A binder for this site on an SRPBCC family protein from a Chloroflexota bacterium faced a mostly strand-built surface where acidic and basic side chains lay close together, interspersed with hydrophobic ones. A charge placed there could easily meet both a partner and a repelling neighbor.

Target sequence: MHIVHVATVTDTFRSAPDRIYRVLKGVAEGHGGELEWAEVIDRTGDRLLCDFWTEIQLARGHSFRFRTRETVELDPPFQLHYRHRSGPSRGLAETISIGAASSGLARVTYRAFYASPRRPFSLLFAFFAKPVAHLFMRAHYRELRRSVERSR

Starting nanobody (VHH): QVQLQESGGGLVQAGGSLRLSCAASEHTSSGFSMGWFRQAPGKEREFVAAISSTSGSTYYADSVKGRFTISRDNAKRTQYLQMSSLKPEDTAVYYCAAKIGGYRYFSAEDVEYWGQGTQVTVSS

This is the structural model for those sequences.
Amino acid sequence: MHIVHVATVTDTFRSAPDRIYRVLKGVAEGHGGELEWAEVIDRTGDRLLCDFWTEIQLARGHSFRFRTRETVELDPPFQLHYRHRSGPSRGLAETISIGAASSGLARVTYRAFYASPRRPFSLLFAFFAKPVAHLFMRAHYRELRRSVERSR
Amino acid sequence: QVQLQESGGGLVQAGGSLRLSCAASEHTSSGFSMGWFRQAPGKEREFVAAISSTSGSTYYADSVKGRFTISRDNAKRTQYLQMSSLKPEDTAVYYCAAKIGGYRYFSAEDVEYWGQGTQVTVSS
Repeated sequence: MHIVHVATVTDTFRSAPDRIYRVLKGVAEGHGGELEWAEVIDRTGDRLLCDFWTEIQLARGHSFRFRTRETVELDPPFQLHYRHRSGPSRGLAETISIGAASSGLARVTYRAFYASPRRPFSLLFAFFAKPVAHLFMRAHYRELRRSVERSR
Repeated sequence: QVQLQESGGGLVQAGGSLRLSCAASEHTSSGFSMGWFRQAPGKEREFVAAISSTSGSTYYADSVKGRFTISRDNAKRTQYLQMSSLKPEDTAVYYCAAKIGGYRYFSAEDVEYWGQGTQVTVSS
């Protein structure tokens, strides 16, 4: 198995780490927002099988909507792990880690890796997936910020 | 990329103890968990124990809980499985494993790196 790093995207939030974890857990449990939402297919303890739906707006009313089937391992209090089970992204594994930064701040780190038995395909996937991953994670962090910094 | 090498297997009498070691060729990132599987002749490979690379939290199969202890020395890039109160049913090839993700739901299909295996034989 050849593992290739796809992306690391880090940001800081004016929130306690625990609140960020609860929001992200809620997304995986079906309480997601407009950019991404989940449907829970099955659950065993802190492991969920989910269909995630993502909708990206393009110009002039065009959009892509797609579904990814993923397992989510809830690793309280400060980590979530996602593994893509089907489709063109099968083999992608993602971890969100939440830590304290400074007083009143939390640091959220997204890391994505792609695993394939064939090294050249892993490298090609990572090359094309890097800019997409950064784009999506900036959008997700914008939505997360709205949920944790000023949401009521 | 990561190579895992087991050592410490062998023959031991029932009730005895062994310590298995697994050395990694390079540090795994904070997104990995480490663990052990075993495979007896004619049986499927089964989970034994896992440890989180981040928190050091551990998880054990019910069949070994209370008898086996997994630990890690990050400075040496090595994990250990201390096996005590060994039974003939513990006879198997033991495999070191590394997986991206958590430690509590460690399935063989998610393992990215396997060791070559070390034989443990428990005689009556």

Numbering runs sequentially along each chain, with no antibody scheme. All structures and binding outcomes here were computed, and none was measured. Each candidate was made from the best design so far, the baseline, and compared with it.

The first candidate combined Y103D and D110N in the binder's CDR3. Y103 had only grazed target D75, while D110 had formed salt bridges with target R47, R83 and R85, despite lying near the acidic E73. It ranked far lower, and the model could not place it confidently. Losing the charge facing the arginines was a plausible cause, though the mutation at 103 could also have contributed.

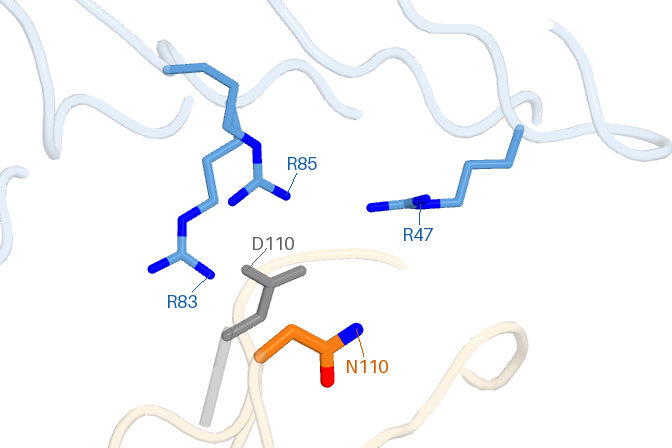
D110N is shown near target R47, R83 and R85, with the old side chain gray, the new one orange and target residues blue. In every panel, a dashed line is a polar contact in that particular model; the text goes by what most predictions agree on, which may be fewer bonds.

T54S removed a methyl group from a CDR2 residue that had brushed target Q79. The ranking was essentially unchanged. The serine hydrogen-bonded to Q79, but such a bond may do little more than replace one with water, and the baseline kept its threonine.

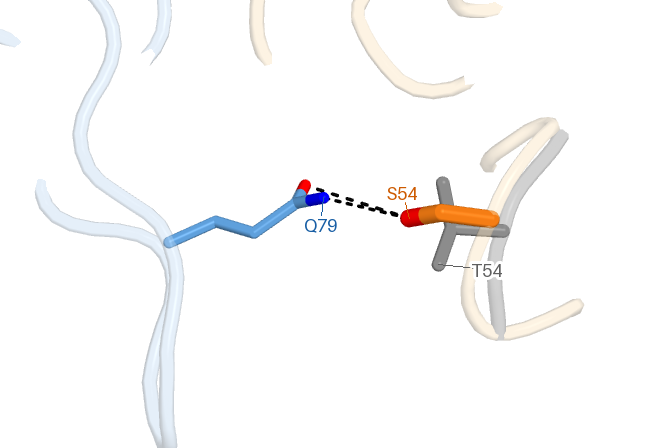
T54S is shown beside target Q79.

D110Q put a longer, neutral amide in place of the aspartate facing the target's arginines. By the model, this candidate was far less likely to bind. No reliable pose emerged. Glutamine can hydrogen-bond but cannot balance a positive charge, which suggested that polarity alone was insufficient here.

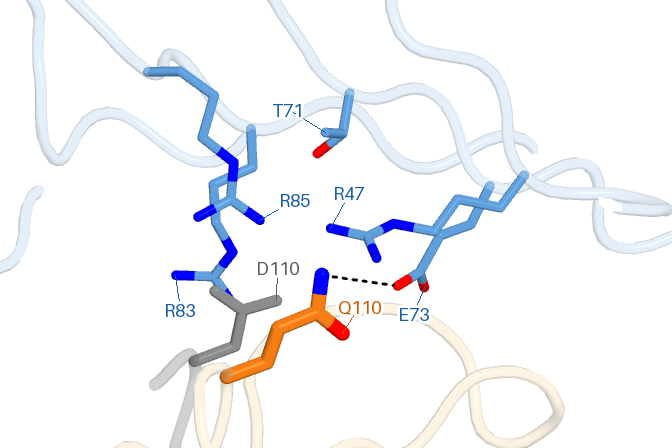
D110Q is shown with target R47, T71, E73, R83 and R85.

K99D reversed the charge of a CDR3 lysine that had formed a salt bridge with target E73. The calculation strongly disfavored it and gave no trustworthy binding geometry. The mutation removed an attraction and presumably added repulsion from E73.

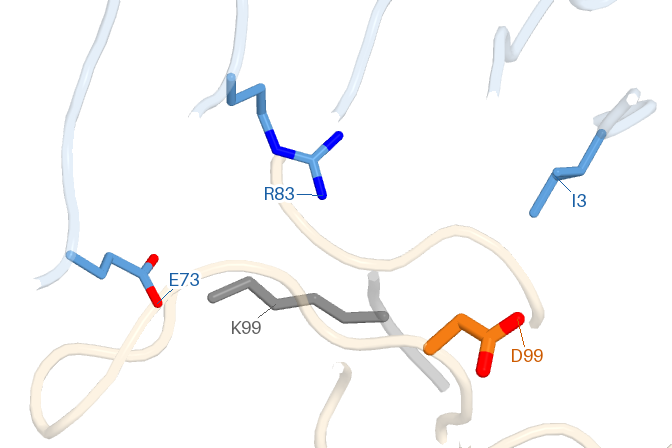
K99D, overlaid on the earlier design's pose, is shown with target I3, E73 and R83.

K99A cut the same partner of target E73 back to a methyl group. This too ranked far lower, with its placement uncertain. Since alanine brought no negative charge, losing the lysine was evidently enough. Its charge may also have made E73 a more tolerable neighbor for binder D110.

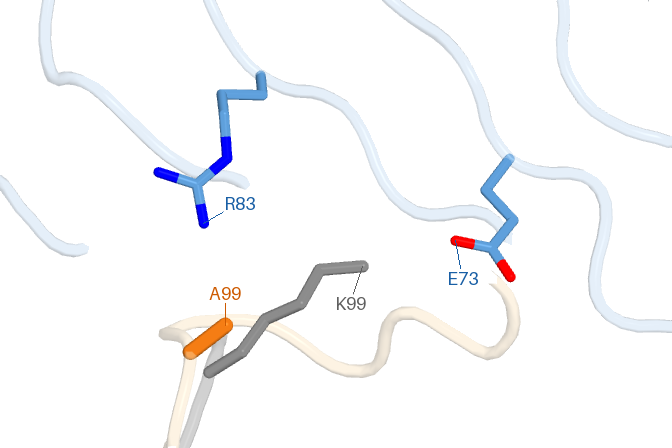
K99A is shown near target E73 and R83.

The next candidate carried S29D and G31T in CDR1, where S29 had skimmed target F113 and G31 had made no lasting contact. It was predicted to bind more tightly and became the baseline. D29 formed a salt bridge with target R111 and lay against F113, while T31 nestled against T95 and R111, although binder F32 lost contact with target I3. Charge pairing and fuller surface coverage could both have helped, but neither mutation was tested alone.

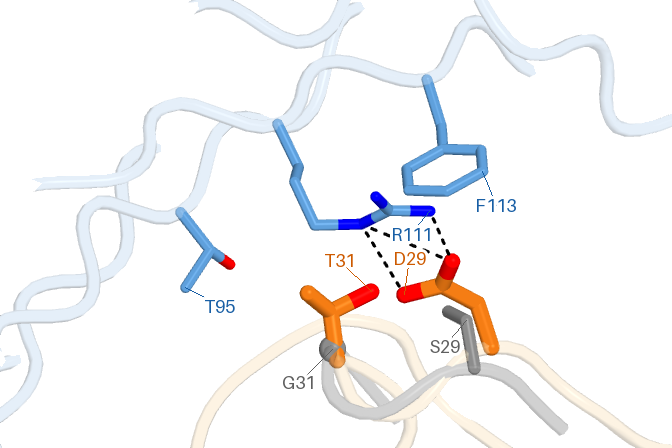
S29D and G31T are shown with target T95, R111 and F113.

D110S substituted a small hydroxyl side chain for the aspartate, which in this baseline paired with target R83 and R85. Predicted binding was much weaker, and the model found no dependable pose. A small neutral residue served no better than a longer one had, again pointing to the missing charge.

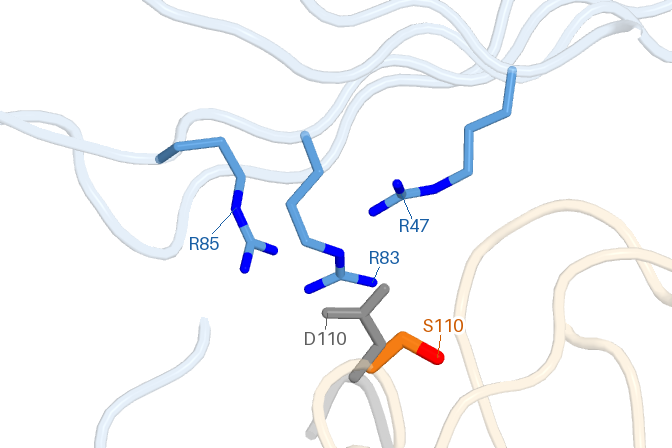
D110S is shown near target R47, R83 and R85.

Y105H changed a CDR3 tyrosine that had rested on target D46, R47 and E73 and hydrogen-bonded to the D46 backbone. It ranked about level with the baseline and was not carried forward. Histidine kept the packing without the hydrogen bond, while binder R104 gained a salt bridge to target D75. Either the lost bond mattered little when a flat ring remained, or the new pairing compensated.

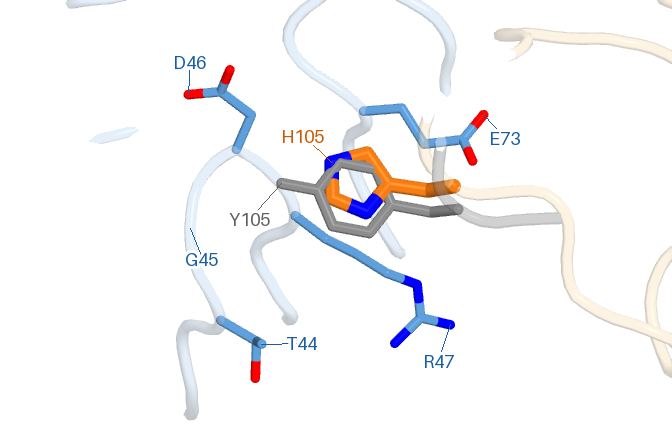
Y105H is shown with target T44, G45, D46, R47 and E73.

S107M lengthened a CDR3 residue that had no consistent contact with the target. The calculation favored it, and M107 joined the baseline. The methionine made only glancing contact with target R47, so the contacts did not really explain the gain.

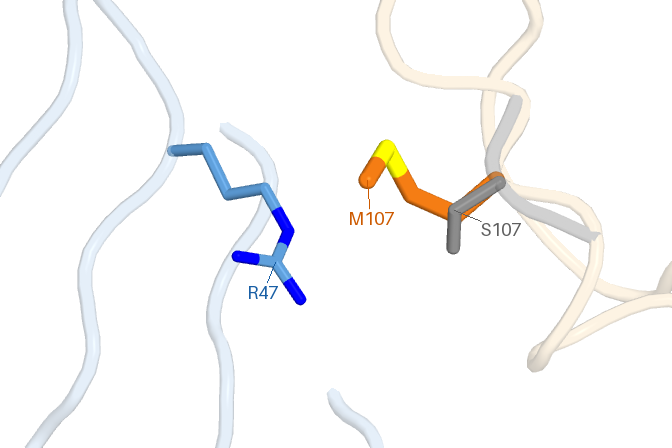
S107M is shown beside target R47.

R104K was then combined with D110N. Binder R104 had lain against target D46, forming a salt bridge with it and a hydrogen bond to the L74 backbone, while D110 had paired with R83 and R85. The candidate was much less likely to bind, by the model, and had no convincing pose. Given the other neutral replacements at 110, D110N could have accounted for this, leaving the effect of lysine at 104 unknown.

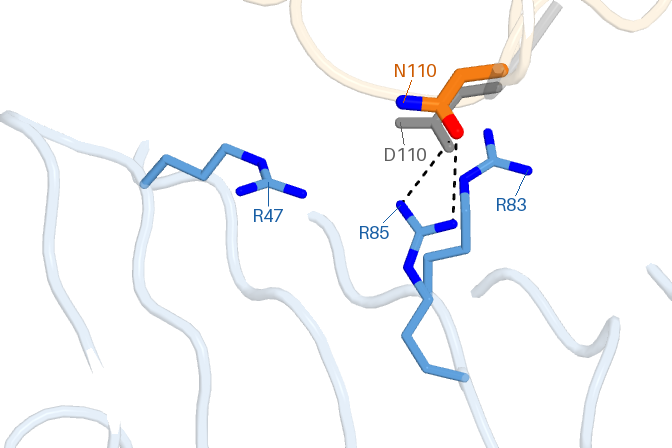
D110N is shown with target R47, R83 and R85.

Y103T and Y105I replaced CDR3 tyrosines with beta-branched residues, one at the fringe of target D75 and the other seated on D46, R47 and E73. The pair ranked far below the baseline. T103 just reached E73, while I105 kept its packing on D46 and R47 but lost E73 and the backbone hydrogen bond. Binder R104 also lost its packing on D46 and its bond to L74. New salt bridges from binder E109 and D110 to target R47 did not rescue it. The loop seemed to sit less well, though neither mutation could be singled out.

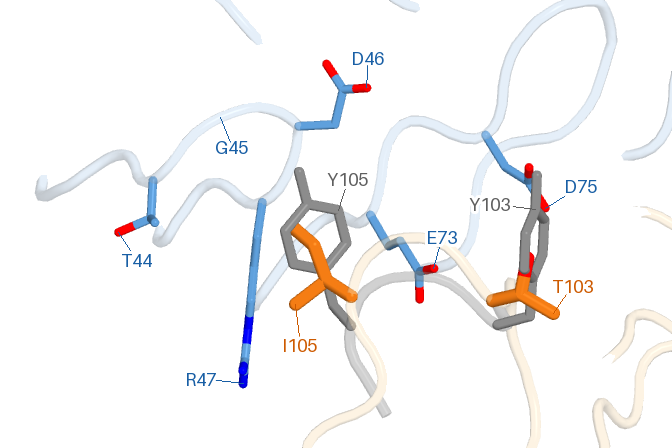
Y103T and Y105I are shown with target T44, G45, D46, R47, E73 and D75.

G101E added an acidic side chain at a CDR3 glycine that had lightly touched target E73 and H81. It was predicted to bind far more weakly. E101 hydrogen-bonded to target T95 and paired with R111, but binder D29 lost R111 and F113, and T31 lost T95. The glutamate appeared to compete with CDR1 for the same patch, and new backbone bonds to E73 suggested that CDR3 had shifted too.

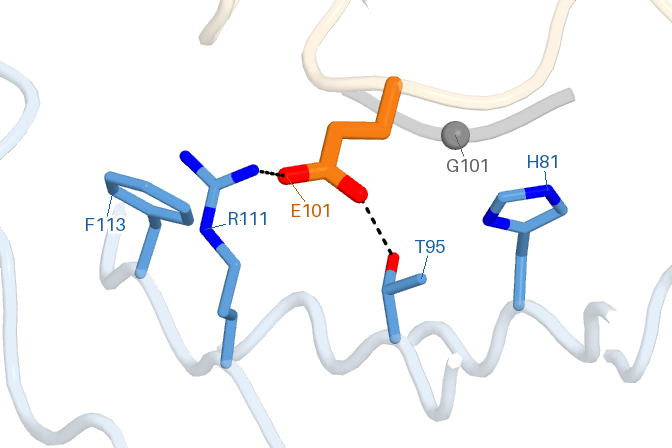
G101E is shown with target H81, T95, R111 and F113.

Y105W enlarged the ring that had sat on target D46, R47 and E73. The candidate ranked lower. Tryptophan touched T44, R47 and E73 but gave up both packing and hydrogen bonding with D46. Binder R104 no longer lay against D46 either, and K99 came near the like-charged target R83. The larger ring probably did not fit the same seat.

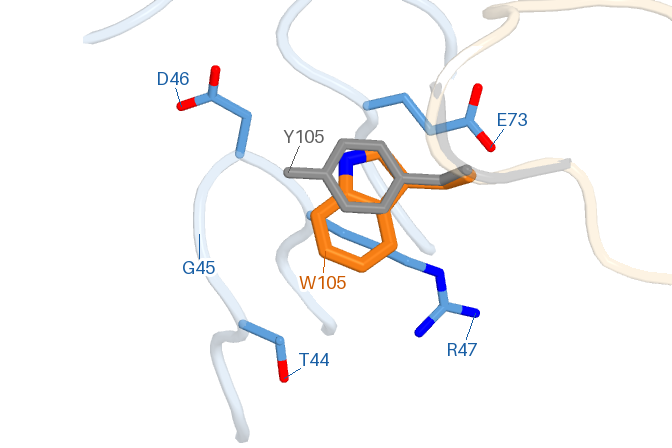
Y105W is shown with target T44, G45, D46, R47 and E73.

Y113K altered the end of CDR3, where the tyrosine had leaned on target I3. By the model it was more likely to bind, and it became the baseline. The lysine retained the I3 contact and hydrogen-bonded to the backbone of target M1. Binder Q1 also settled against I3, and D110 gained a backbone hydrogen bond to R83. Lysine's hydrocarbon stem and polar tip plausibly suited this mix of a greasy side chain and accessible backbone.

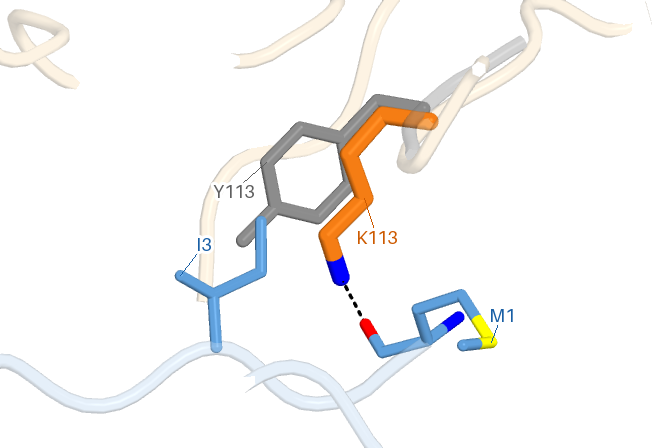
Y113K is shown beside target M1 and I3.

E112D came together with the reversion K113Y. Binder E112 had touched target M1 and I3 and paired with R83, while K113 had contacted I3 and the M1 backbone. The calculation heavily disfavored the combination. D112 kept I3 and the salt bridge, and Y113 kept I3, but neither reached M1. Binder D110 lost its packing and backbone bond with R83, and Y105 slipped off E73. The reversion undid a known gain, so the shorter acid's share of the loss remained unclear.

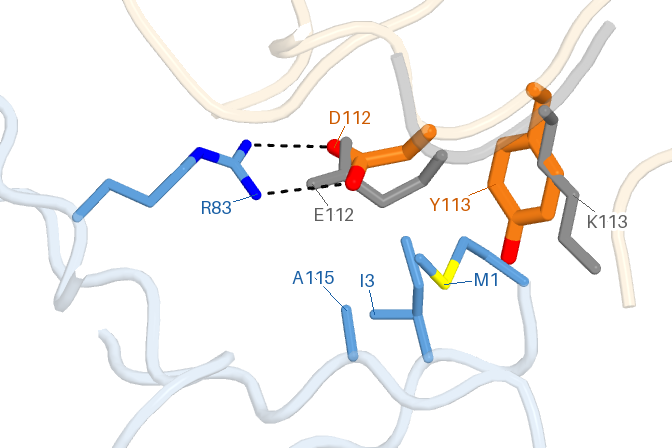
E112D and K113Y are shown with target M1, I3, R83 and A115.

Y105W was tried again on the baseline containing K113, replacing the tyrosine that engaged target D46, R47 and E73. This time it ranked far lower. Tryptophan again traded D46 for T44, and binder R104 again lost its packing on D46. That supported a poor fit, although the contacts did not explain the larger penalty.

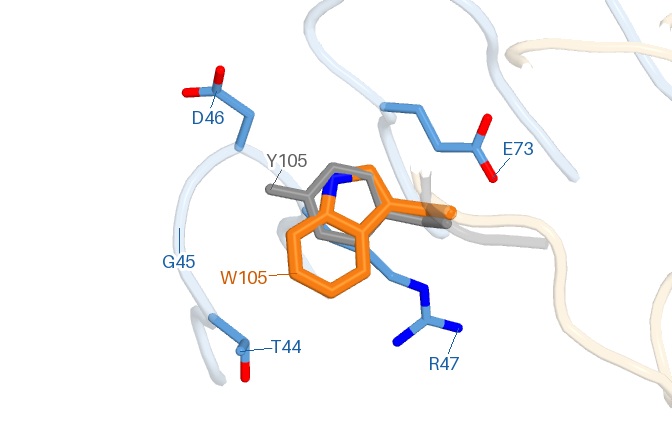
Y105W is shown among target T44, G45, D46, R47 and E73.

D110W put a bulky aromatic residue where the aspartate had engaged target R83 and R85. Predicted binding fell sharply, and no pose could be assigned with confidence. Tryptophan can stack against arginine, but like the other neutral replacements it apparently could not stand in for the carboxylate.

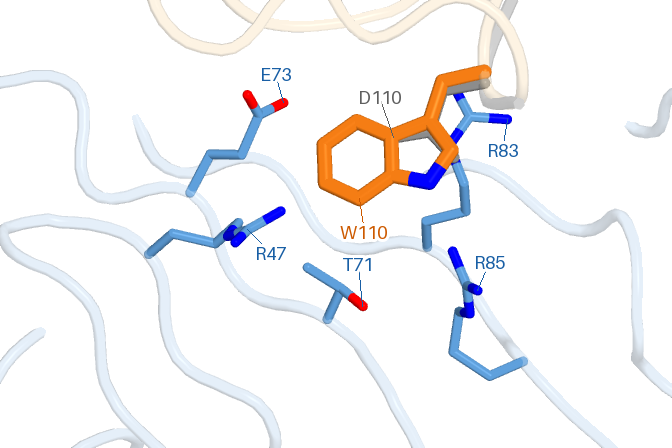
D110W is shown with target R47, T71, E73, R83 and R85.

F32L and Y105M exchanged aromatic residues for aliphatic ones. In this baseline, F32 in CDR1 was back against target I3, and Y105 held D46, R47 and E73. The candidate ranked well below the baseline, by a large margin. L32 scarcely reached I3, and M105 kept R47 and E73 but lost D46. Binder T31 lost T95 and touched F113, while R104 lost its packing on D46. Poorer packing at either mutated position could have been responsible.

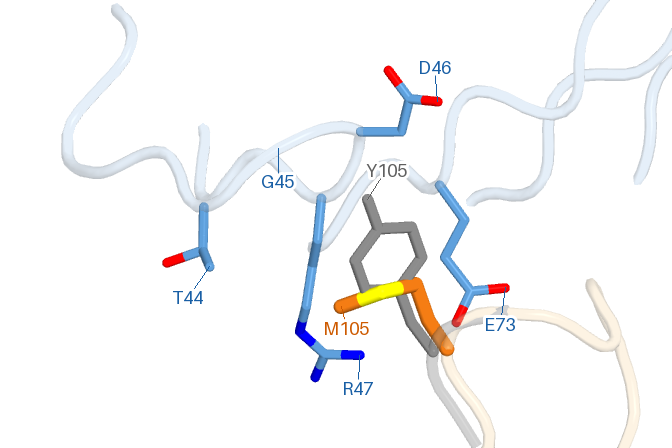
Y105M is shown with target T44, G45, D46, R47 and E73.

The best design overall carried S29D, G31T, S107M and Y113K. It ranked far higher than the starting nanobody, and its predicted interface was confident.

Final sequence: QVQLQESGGGLVQAGGSLRLSCAASEHTDSTFSMGWFRQAPGKEREFVAAISSTSGSTYYADSVKGRFTISRDNAKRTQYLQMSSLKPEDTAVYYCAAKIGGYRYFMAEDVEKWGQGTQVTVSS

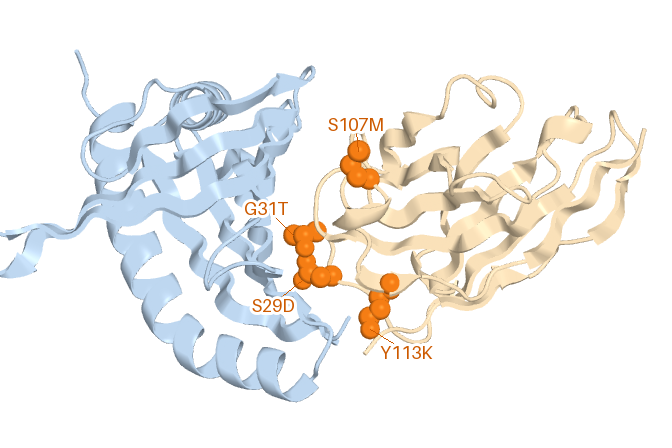
The final complex is shown with the target pale blue, the binder pale orange and side chains that differ from the start as orange spheres.

For this target, the predictions favored above all a matched pair of charges in CDR3: aspartate at binder 110 facing target R83 and R85, and lysine at 99 facing E73. Every replacement tried at either position left the model without a confident pose. Binder 105 did best with a modest aromatic ring, tyrosine or histidine, against target D46, R47 and E73. Binder I100 on target A93 and F113, R104 at D46 and E112 at R83 also supported the modelled interface, though none was mutated alone.

At the edges, the calculation favored D29 and T31 together at target T95, R111 and F113, lysine at 113 beside target M1 and I3, and, for unclear reasons, methionine at 107. It disfavored tryptophan at 105, glutamate in place of G101, and both paired mutations that removed the ring at 105. Several of those candidates gained salt bridges and still ranked far lower, so the predictions favored adding contacts only where the existing charge pairing and CDR3 packing stayed intact.